# Designing a minibinder against spermine/spermidine N-acetyltransferase

The target was a spermine/spermidine N-acetyltransferase from Bacteroidota.

Target sequence: MIRIEEARFDQVPAMRQVAIASYTDTFADSNTPENLQAFFESTYNQPQLEREFYEAGSKLFLALDESDVVGFVRLRLSNEVASYLGNNTIELQRLYVLTSAQGKSIGKRLMEKALDYAITQQVEWIWLGVWEKNYKAQQFYARYGFERFSEHTFWMGDDPQVDWLLRKKL

Starting binder sequence: MTRAERIEKVIKEAKEKYGKENYEKIEDELLKKLFEKSPMIIFTDLEDNYFILEYLANKLEERLQ

Here is the predicted structure of the unmutated complex.
């Protein structure tokens, strides 16, 4: 039975393992173990995730299959898009589901929990960024009423890459 | 050479070799395989974008030999 719960601090290590497994399942046959390990030690290390857990205005929900964490979603209050949407917004920053847990509607349940939470925060908009060529993610977000409102460029060397910015009125 | 510079170089070489239309077909094929293998509909972090682009670079490098 799948449950969606607000994370406790002592569950941050389990959440980290979901992120590691998701990256490994996705990228291990196209990247080296050394590069993946370096990423987990630099960006997804436990002290960093513990600091993020206590960031003011952030919230972390877990999907649990019995006692096993199988997915998570993180939201944070953000002024990053204030020039477009004003200051009354919340960002859907991360939503990860274990590959082995796919097909159990866990992504849907995490998204619904995130939207319900955003409504309780009385913000006007929930928003996210998604790479313009991540068609699968775009389709998922469209099902929940997210619409493109802008974009921003991130640079791969001198190669401009485009993230779409999507919003949903709450 | 940085990670980003390597990725850019490999993708640029592939675009030059295959031309726009063929490169876009190859890119779409590779991305489709990636997303079918991992329906990670959650790639909204900038670092996720870097990993996807690095996947493309590594697969294109195999084709360029």
């Amino acid at each position: 039975m799948i449950r969606i719960e607000e994370a406790r601090f002592d569950q941050v290590p389990a959440m980290r393992q979901v992120a590691i497994a998701s990256y490994t399942d996705t990228f291990a046959d196209s990247n080296t173990p050394e590069n993946l390990q370096a990423f987990f030690e630099s960006t997804y290390n436990q002290p960093q995730l513990e600091r993020e857990f206590y960031e003011a205005g952030s919230k972390l929900f877990l999907a649990l299959d019995e006692s096993d964490v199988v997915g998570f979603v993180r939201l944070r209050l953000s002024n990053e898009v204030a020039s477009y949407l004003g200051n009354n917004t919340i960002e859907l920053q991360r939503l990860y589901v274990l590959t082995s847990a796919q097909g159990k509607s866990i992504g849907k349940r995490l998204m619904e929990k995130a939207l319900d939470y955003a409504i309780t925060q009385q913000v006007e908009w929930i928003w996210l960024g998604v790479w313009e060529k991540n068609y699968k993610a775009q389709q998922f977000y469209a099902r929940y009423g997210f619409e493109r409102f802008s974009e921003h460029t991130f640079w791969m060397g001198d190669d401009p890459q485009v993230d779409w910015l999507l919003r949903k009125k709450l | 050479m940085t990670r980003a510079e390597r990725i850019e170089k490999v993708i640029k070489e592939a675009k030059e070799k295959y031309g726009k239309e063929n490169y876009e077909k190859i890119e779409d094929e590779l991305l489709k395989k990636l997303f079918e293998k991992s329906p990670m509909i959650i790639f909204t972090d900038l670092e996720d974008n870097y990993f996807i682009l690095e996947y493309l670079a590594n697969k294109l490098e195999e084709r360029l030999q």

Every structure and binding outcome described here was computed rather than measured.

## 1. Glutamate 47 to proline

Changing the binder's glutamate 47 to proline gave weaker computed binding. Like the glutamate, the proline rested against target Phe39, but binder Tyr50 lost touch with target Phe154. Proline restricts the backbone and lacks an amide hydrogen, so it may have sat awkwardly in the binder's third helix. The starting sequence remained the working design.

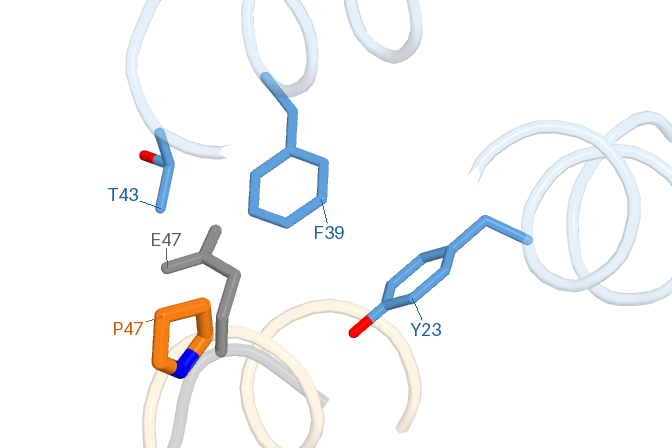
Glutamate 47 to proline near target Tyr23, Phe39 and Thr43, with the old side chain gray, the new one orange and target residues blue. Each close-up shows one of several predicted models, with close polar atoms joined by dashes; only those that persist from model to model count as bonds in the text.

## 2. Methionine 40 to aspartate and isoleucine 41 to asparagine

The candidate with methionine 40 to aspartate and isoleucine 41 to asparagine was predicted to gain affinity. These binder loop residues had made packing contacts, Met40 with target Ser22 and Tyr96, and Ile41 with target Phe140. Now Asp40 hydrogen-bonded through its backbone to target Gln102, and Asn41 bonded to the backbone of target Val97.

Farther along the loop, Ile42 and Phe43 gained backbone hydrogen bonds to target Leu95 and Asn134, respectively. Small polar residues apparently helped the loop settle against the target's polar groups, although neither change could be credited alone. Both entered the working design.

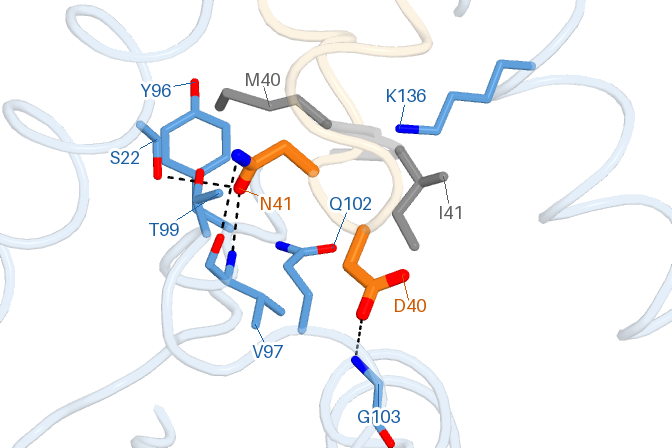
Methionine 40 to aspartate and isoleucine 41 to asparagine near target Ser22, Tyr96, Val97 and Gln102, with the old binder laid onto the new pose.

## 3. Glutamate 54 to tryptophan and leucine 56 to glycine

In the model, glutamate 54 to tryptophan together with leucine 56 to glycine greatly weakened the interface. In the binder's third helix, Glu54 had hydrogen-bonded to target Asn31, and Leu56 had grazed target Trp131. The candidate could not be placed reliably on the target and was discarded. A bulky ring at a polar contact or a helix-loosening glycine could have been responsible.

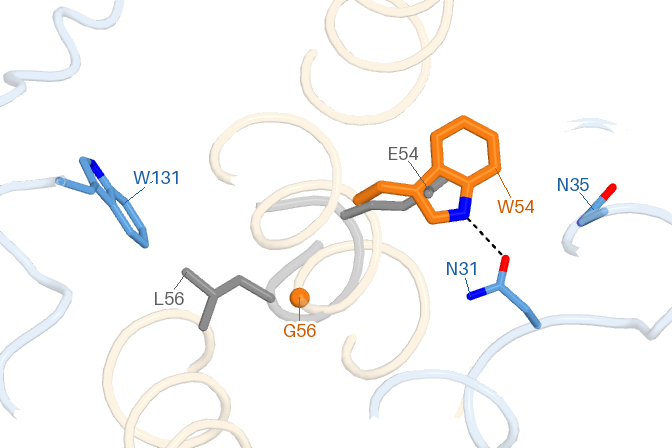
Glutamate 54 to tryptophan and leucine 56 to glycine, with target Asn31, Asn35 and Trp131.

## 4. Isoleucine 42 to leucine and phenylalanine 51 to alanine

When isoleucine 42 to leucine was tried with phenylalanine 51 to alanine, predicted binding held about steady. Binder Leu42 kept the loop's contacts with target Ala137, Phe140 and Tyr141, trading a backbone bond to Leu95 for one to Asn134. In the third helix, Ala51 still touched target Tyr23 and Phe27 but fell short of Leu36 and Phe39. Either the large ring was dispensable or gains elsewhere offset its loss. Neither change was kept.

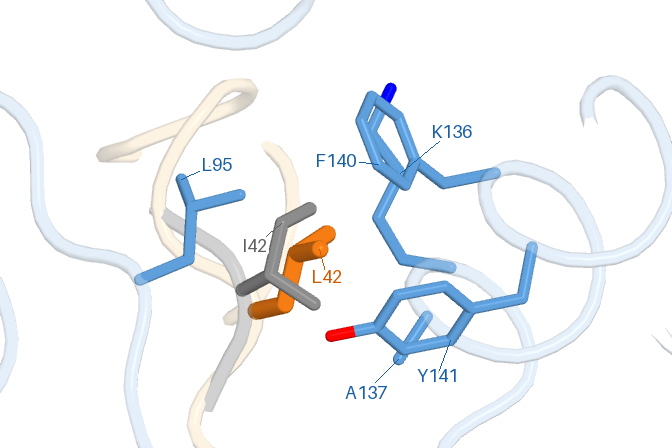
Isoleucine 42 to leucine among target Leu95, Ala137, Phe140 and Tyr141.

## 5. Aspartate 28 to glutamate and aspartate 48 to glutamate

Set against the working design, the candidate with aspartate 28 to glutamate and aspartate 48 to glutamate was a much weaker predicted binder. Position 28, in the second helix, lost only a glancing contact with target Tyr135. Binder Glu48 still hydrogen-bonded to target Tyr23 and Tyr96, but the loop lost contacts with target Leu95, Tyr96 and Val130. The longer side chain at 48 may have displaced the loop, though it was not tested alone. The pair was dropped.

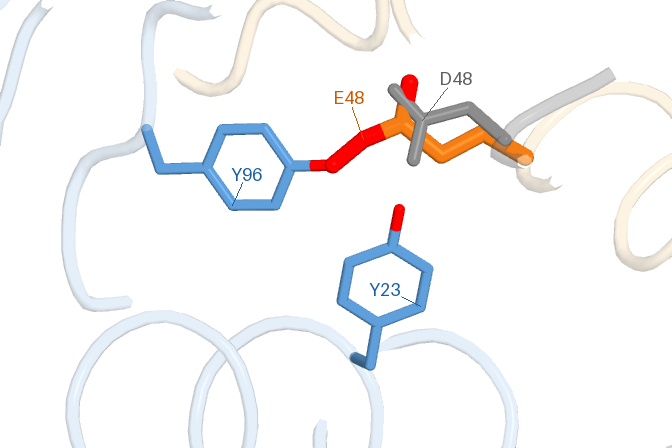
Aspartate 48 to glutamate beside target Tyr23 and Tyr96.

## 6. Glutamate 8 to aspartate and aspartate 28 to alanine

Computed binding was essentially unaltered by glutamate 8 to aspartate with aspartate 28 to alanine. In the binder's first helix, Asp8 preserved the hydrogen bond to the backbone of target Asp158 but lay near the like charge of Asp159. Ala28 made no lasting contact, suggesting that position 28 mattered little to the interface. The working design stayed as it was.

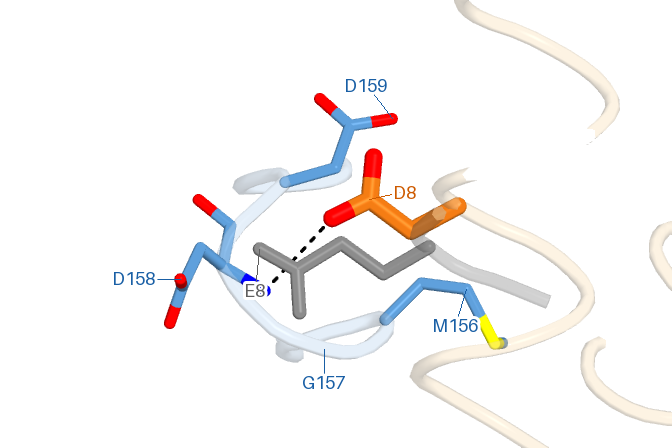
Glutamate 8 to aspartate beside target Met156, Gly157, Asp158 and Asp159.

## 7. Leucine 34 to asparagine and aspartate 45 to alanine

The candidate combining leucine 34 to asparagine with aspartate 45 to alanine was expected to lose much of its affinity. Leu34, in the binder's second helix, had covered target Thr26 and Phe27, while Asp45 in the loop had formed a salt bridge with target Arg94. No dependable bound arrangement emerged, so the loss of hydrophobic bulk could not be separated from the loss of charge. Both changes were rejected.

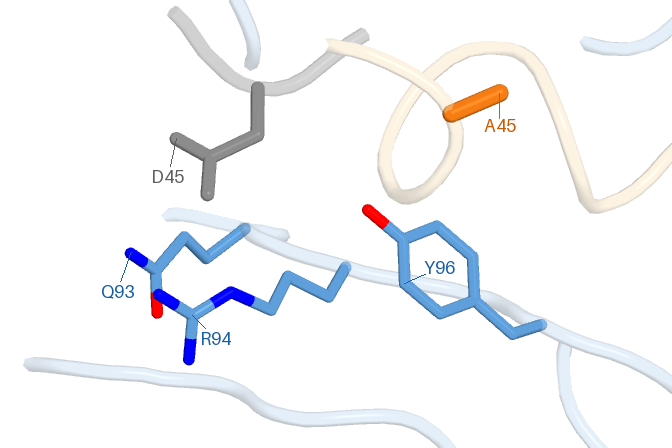
Aspartate 45 to alanine near target Gln93, Arg94 and Tyr96, with the candidate laid onto the earlier design's pose.

## 8. Leucine 34 to isoleucine and serine 38 to lysine

The model indicated that leucine 34 to isoleucine with serine 38 to lysine sharply weakened the interface. Binder Ile34 still met target Thr26 and Phe27. In the loop, Lys38 leaned on target Thr26 without the serine's hydrogen bond, and Phe43 lost contact with target Phe27. The long lysine or the differently branched isoleucine may have spoiled a close fit. Neither was retained.

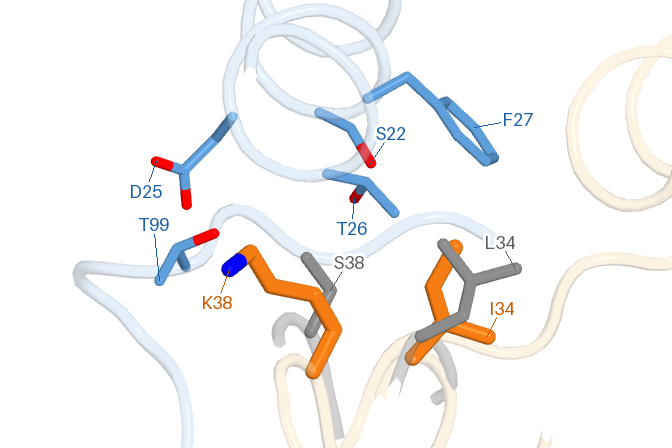
Serine 38 to lysine and leucine 34 to isoleucine near target Asp25, Thr26 and Phe27.

## 9. Asparagine 49 to lysine

With asparagine 49 to lysine, modelled binding dropped steeply. In the binder's third helix, Asn49 had lain against target Trp131 and Phe154 while hydrogen-bonding to Asp163. Lysine kept those aromatic neighbours and formed a salt bridge with Asp163, but binder Tyr50 lost its bond to the backbone of target Trp155. The new ion pair probably could not repay the cost of confining a long, charged side chain here. Asn49 stayed.

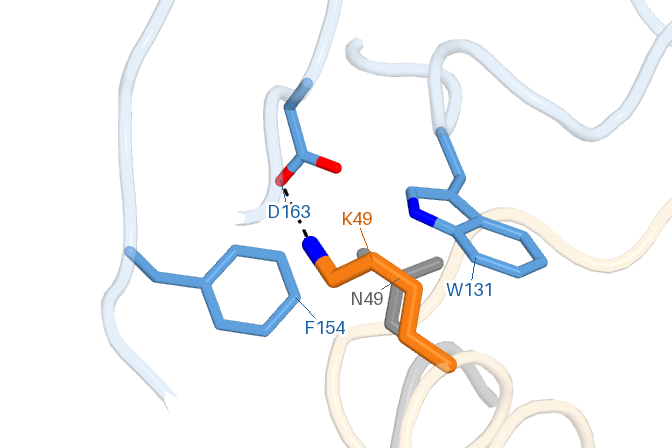
Asparagine 49 to lysine among target Trp131, Phe154 and Asp163.

## 10. Tyrosine 50 to glutamine

The tyrosine 50 to glutamine candidate was a weaker predicted binder than the working design. Glutamine maintained the third helix's contact with target Met156 but not the hydrogen bond to the backbone of Trp155. The rigid aromatic ring probably also made a better surface for the methionine than a flexible amide did. Tyrosine was retained.

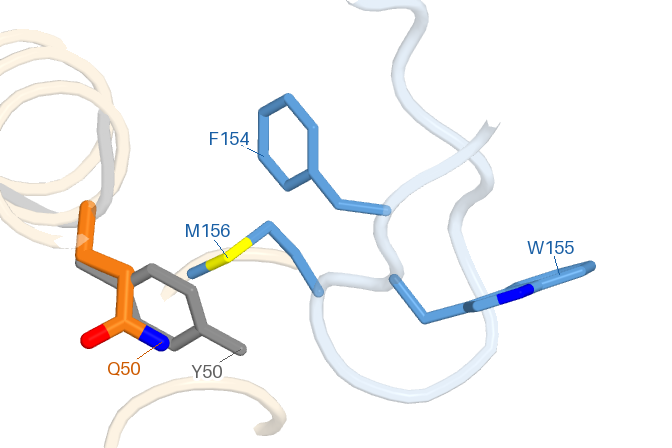
Tyrosine 50 to glutamine beside target Phe154, Trp155 and Met156.

## 11. Leucine 34 to glutamate

Computed binding for leucine 34 to glutamate was far weaker. Binder Glu34 still lay against target Thr26 and Phe27, but it brought a negative charge onto this largely nonpolar patch and close to target Asp29. Repulsion and the cost of stripping water from a carboxylate were likely causes. This change, made alone, showed that position 34 was sensitive in its own right, and leucine stayed.

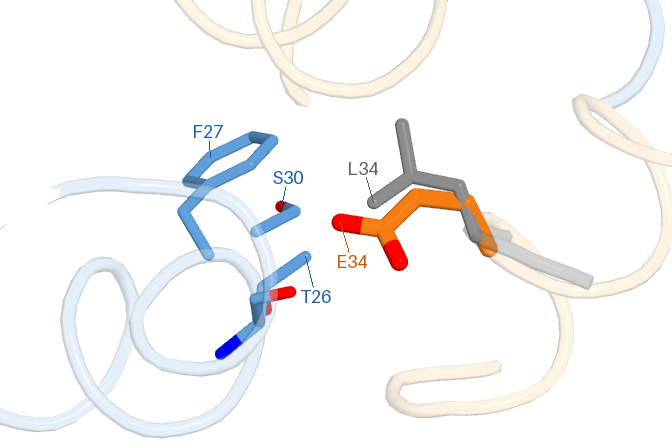
Leucine 34 to glutamate near target Thr26, Phe27 and Ser30.

## 12. Phenylalanine 43 to serine

The phenylalanine 43 to serine candidate was predicted to suffer a large loss of affinity. From the binder's loop, the ring had nestled against target Thr26, Phe27 and Tyr96, while its backbone bonded to Asn134. Serine only brushed target Gln93, Gly129 and Tyr141, and binder Thr44 left target Val130. The ring appeared to anchor the loop, and it remained in the working design.

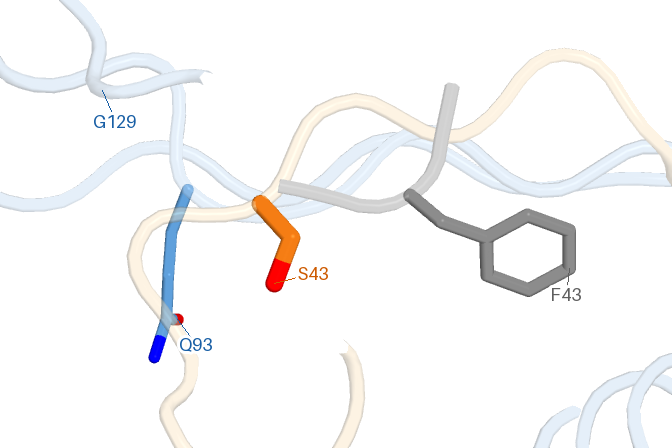
Phenylalanine 43 to serine near target Gln93 and Gly129, with the old binder laid onto the new pose.

## 13. Glutamate 8 to glycine

According to the model, glutamate 8 to glycine strengthened the interface. Glycine gave up the bond to the backbone of target Asp158 and made only faint contact with Met156 and Asp159. Along the same helix, however, binder Glu5 reached target Gly157, Lys12 reached Asp158, and Lys15 formed a salt bridge with Asp159.

Removing the side chain probably relieved charge repulsion and let the helix approach this acidic stretch, outweighing lost contacts at binder Leu46 and Tyr50. Gly8 joined the working design.

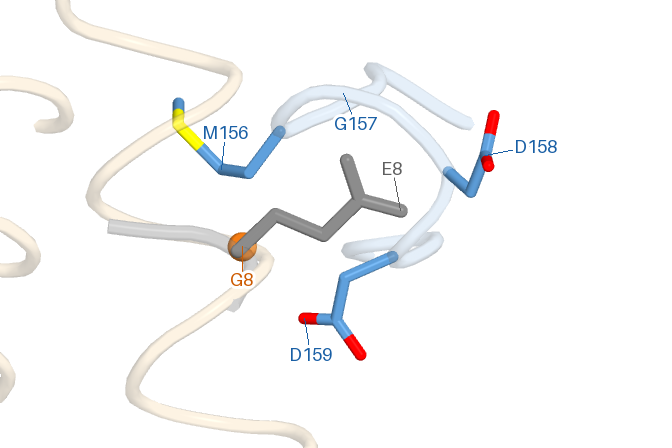
Glutamate 8 to glycine beside target Met156, Gly157, Asp158 and Asp159.

## 14. Isoleucine 42 to tyrosine

Isoleucine 42 to tyrosine was tried next, and modelled binding rose. The binder's tyrosine kept contact with target Ala137 and Phe140, left Tyr141 and reached Lys136. Its backbone bonded to target Asn134 in place of Leu95, and binder Phe35 gained a backbone bond to target Lys136. Leucine had made the same backbone exchange without a net gain, albeit alongside another change, so the broad ring was the likelier advantage. Tyr42 was carried forward.

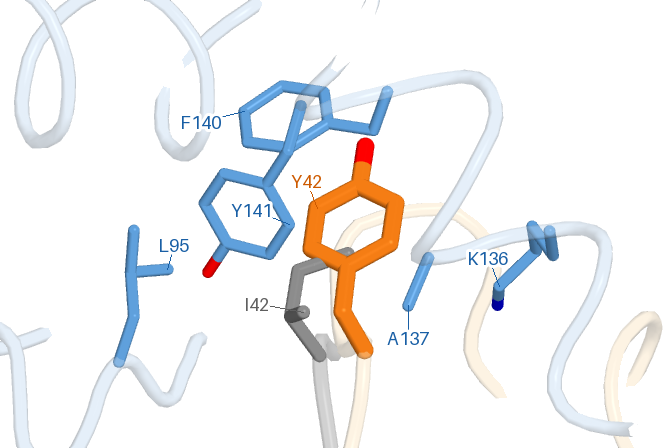
Isoleucine 42 to tyrosine among target Leu95, Lys136, Ala137, Phe140 and Tyr141.

## 15. Isoleucine 7 to tyrosine and glutamate 47 to glycine

Compared with the working design, the candidate with isoleucine 7 to tyrosine and glutamate 47 to glycine was a far weaker binder in the prediction. Tyr7 preserved the first helix's contact with target Met156, whereas Gly47 only skimmed target Tyr23 and Phe39. Like proline, glycine may have unsettled the third helix, but the bulkier Tyr7 could also have contributed. Both were discarded.

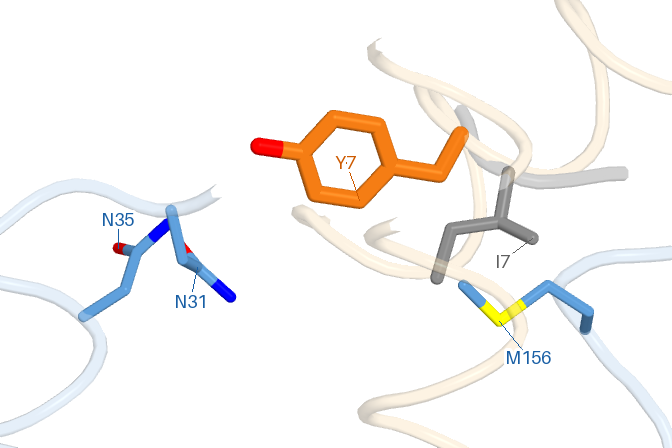
Isoleucine 7 to tyrosine, with target Asn31, Asn35 and Met156.

## 16. Glycine 8 to histidine

Glycine 8 to histidine gave weaker computed binding. The histidine touched target Asp158 and Asp159, but binder Ala4 lost its backbone bond to target Gly157, Glu5 lost contact with the same glycine, and the salt bridge from Lys15 broke. Since histidine is not acidic, this suggested that bulk at position 8 was itself a problem. Glycine stayed.

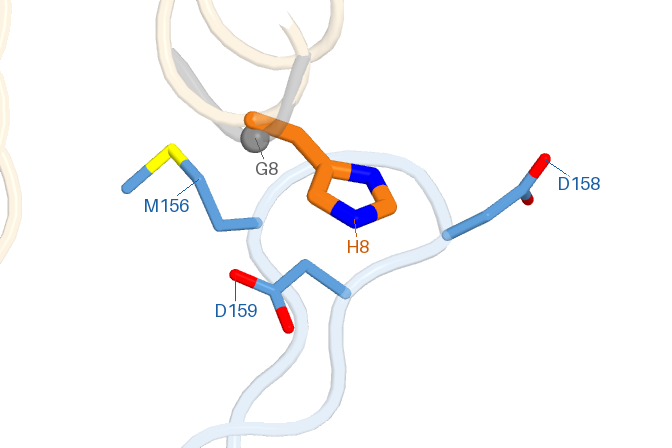
Glycine 8 to histidine beside target Met156, Asp158 and Asp159.

## 17. Asparagine 41 to valine and tyrosine 42 to isoleucine

The candidate with asparagine 41 to valine and tyrosine 42 to isoleucine was expected to lose affinity. Binder Val41 scarcely reached target Val97, and the asparagine's hydrogen bonds to Val97 and Lys136 disappeared. Binder Ile42 rested on target Leu95, away from Lys136, Ala137 and Phe140. Because this reversed an earlier gain at 42, the valine's share of the loss was uncertain. Neither change was adopted.

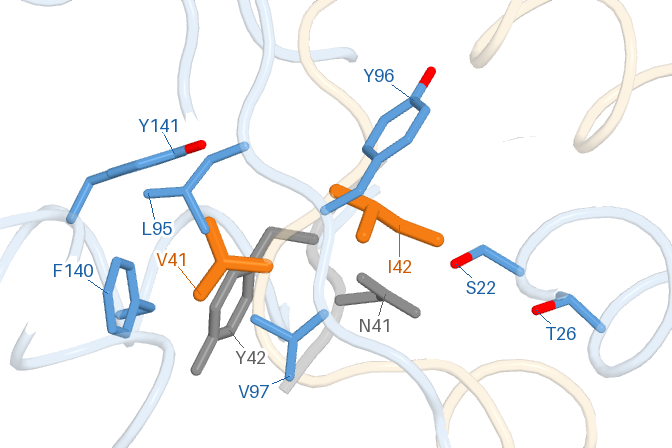
Tyrosine 42 to isoleucine and asparagine 41 to valine near target Leu95, Tyr96, Val97 and Phe140.

## The resulting design

The best design overall was candidate 14, which carried Gly8, Asp40, Asn41 and Tyr42. Its predicted binding was far better than that of the starting sequence, and its interface was modelled with confidence.

Final binder sequence: MTRAERIGKVIKEAKEKYGKENYEKIEDELLKKLFEKSPDNYFTDLEDNYFILEYLANKLEERLQ

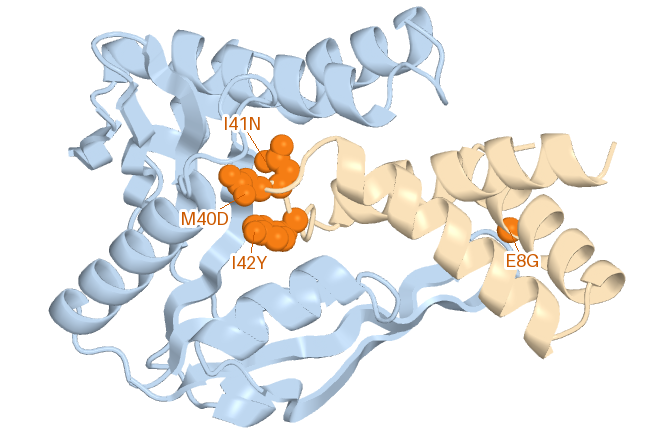
The whole final complex, with the target pale blue, the binder pale orange and the side chains that differ from the start as orange spheres.

## What the predictions favored

The binder's loop carried much of the interface. The predictions favored small polar residues at 40 and 41, as a pair, beside target Val97 and Gln102. They also favored tyrosine at 42 against target Lys136, Ala137 and Phe140, and phenylalanine at 43 against target Thr26, Phe27 and Tyr96.

In the binder's helices, they favored leucine at 34 over target Phe27, a compact neutral asparagine at 49 beside target Asp163, and tyrosine at 50 against target Met156. Glycine did best at 8, apparently leaving room for binder Lys15 to pair with target Asp159. Binder Ser38, Asp45, Asp48 and Glu54 made polar contacts that seemed worth preserving, though each was altered only alongside another change.

The features to avoid were bulk or negative charge at binder position 8, an acid at 34, a small polar residue at 43, lysine at 49, and proline or perhaps glycine at 47. Throughout, a new contact was of little predicted value when it came at the expense of the fit around it.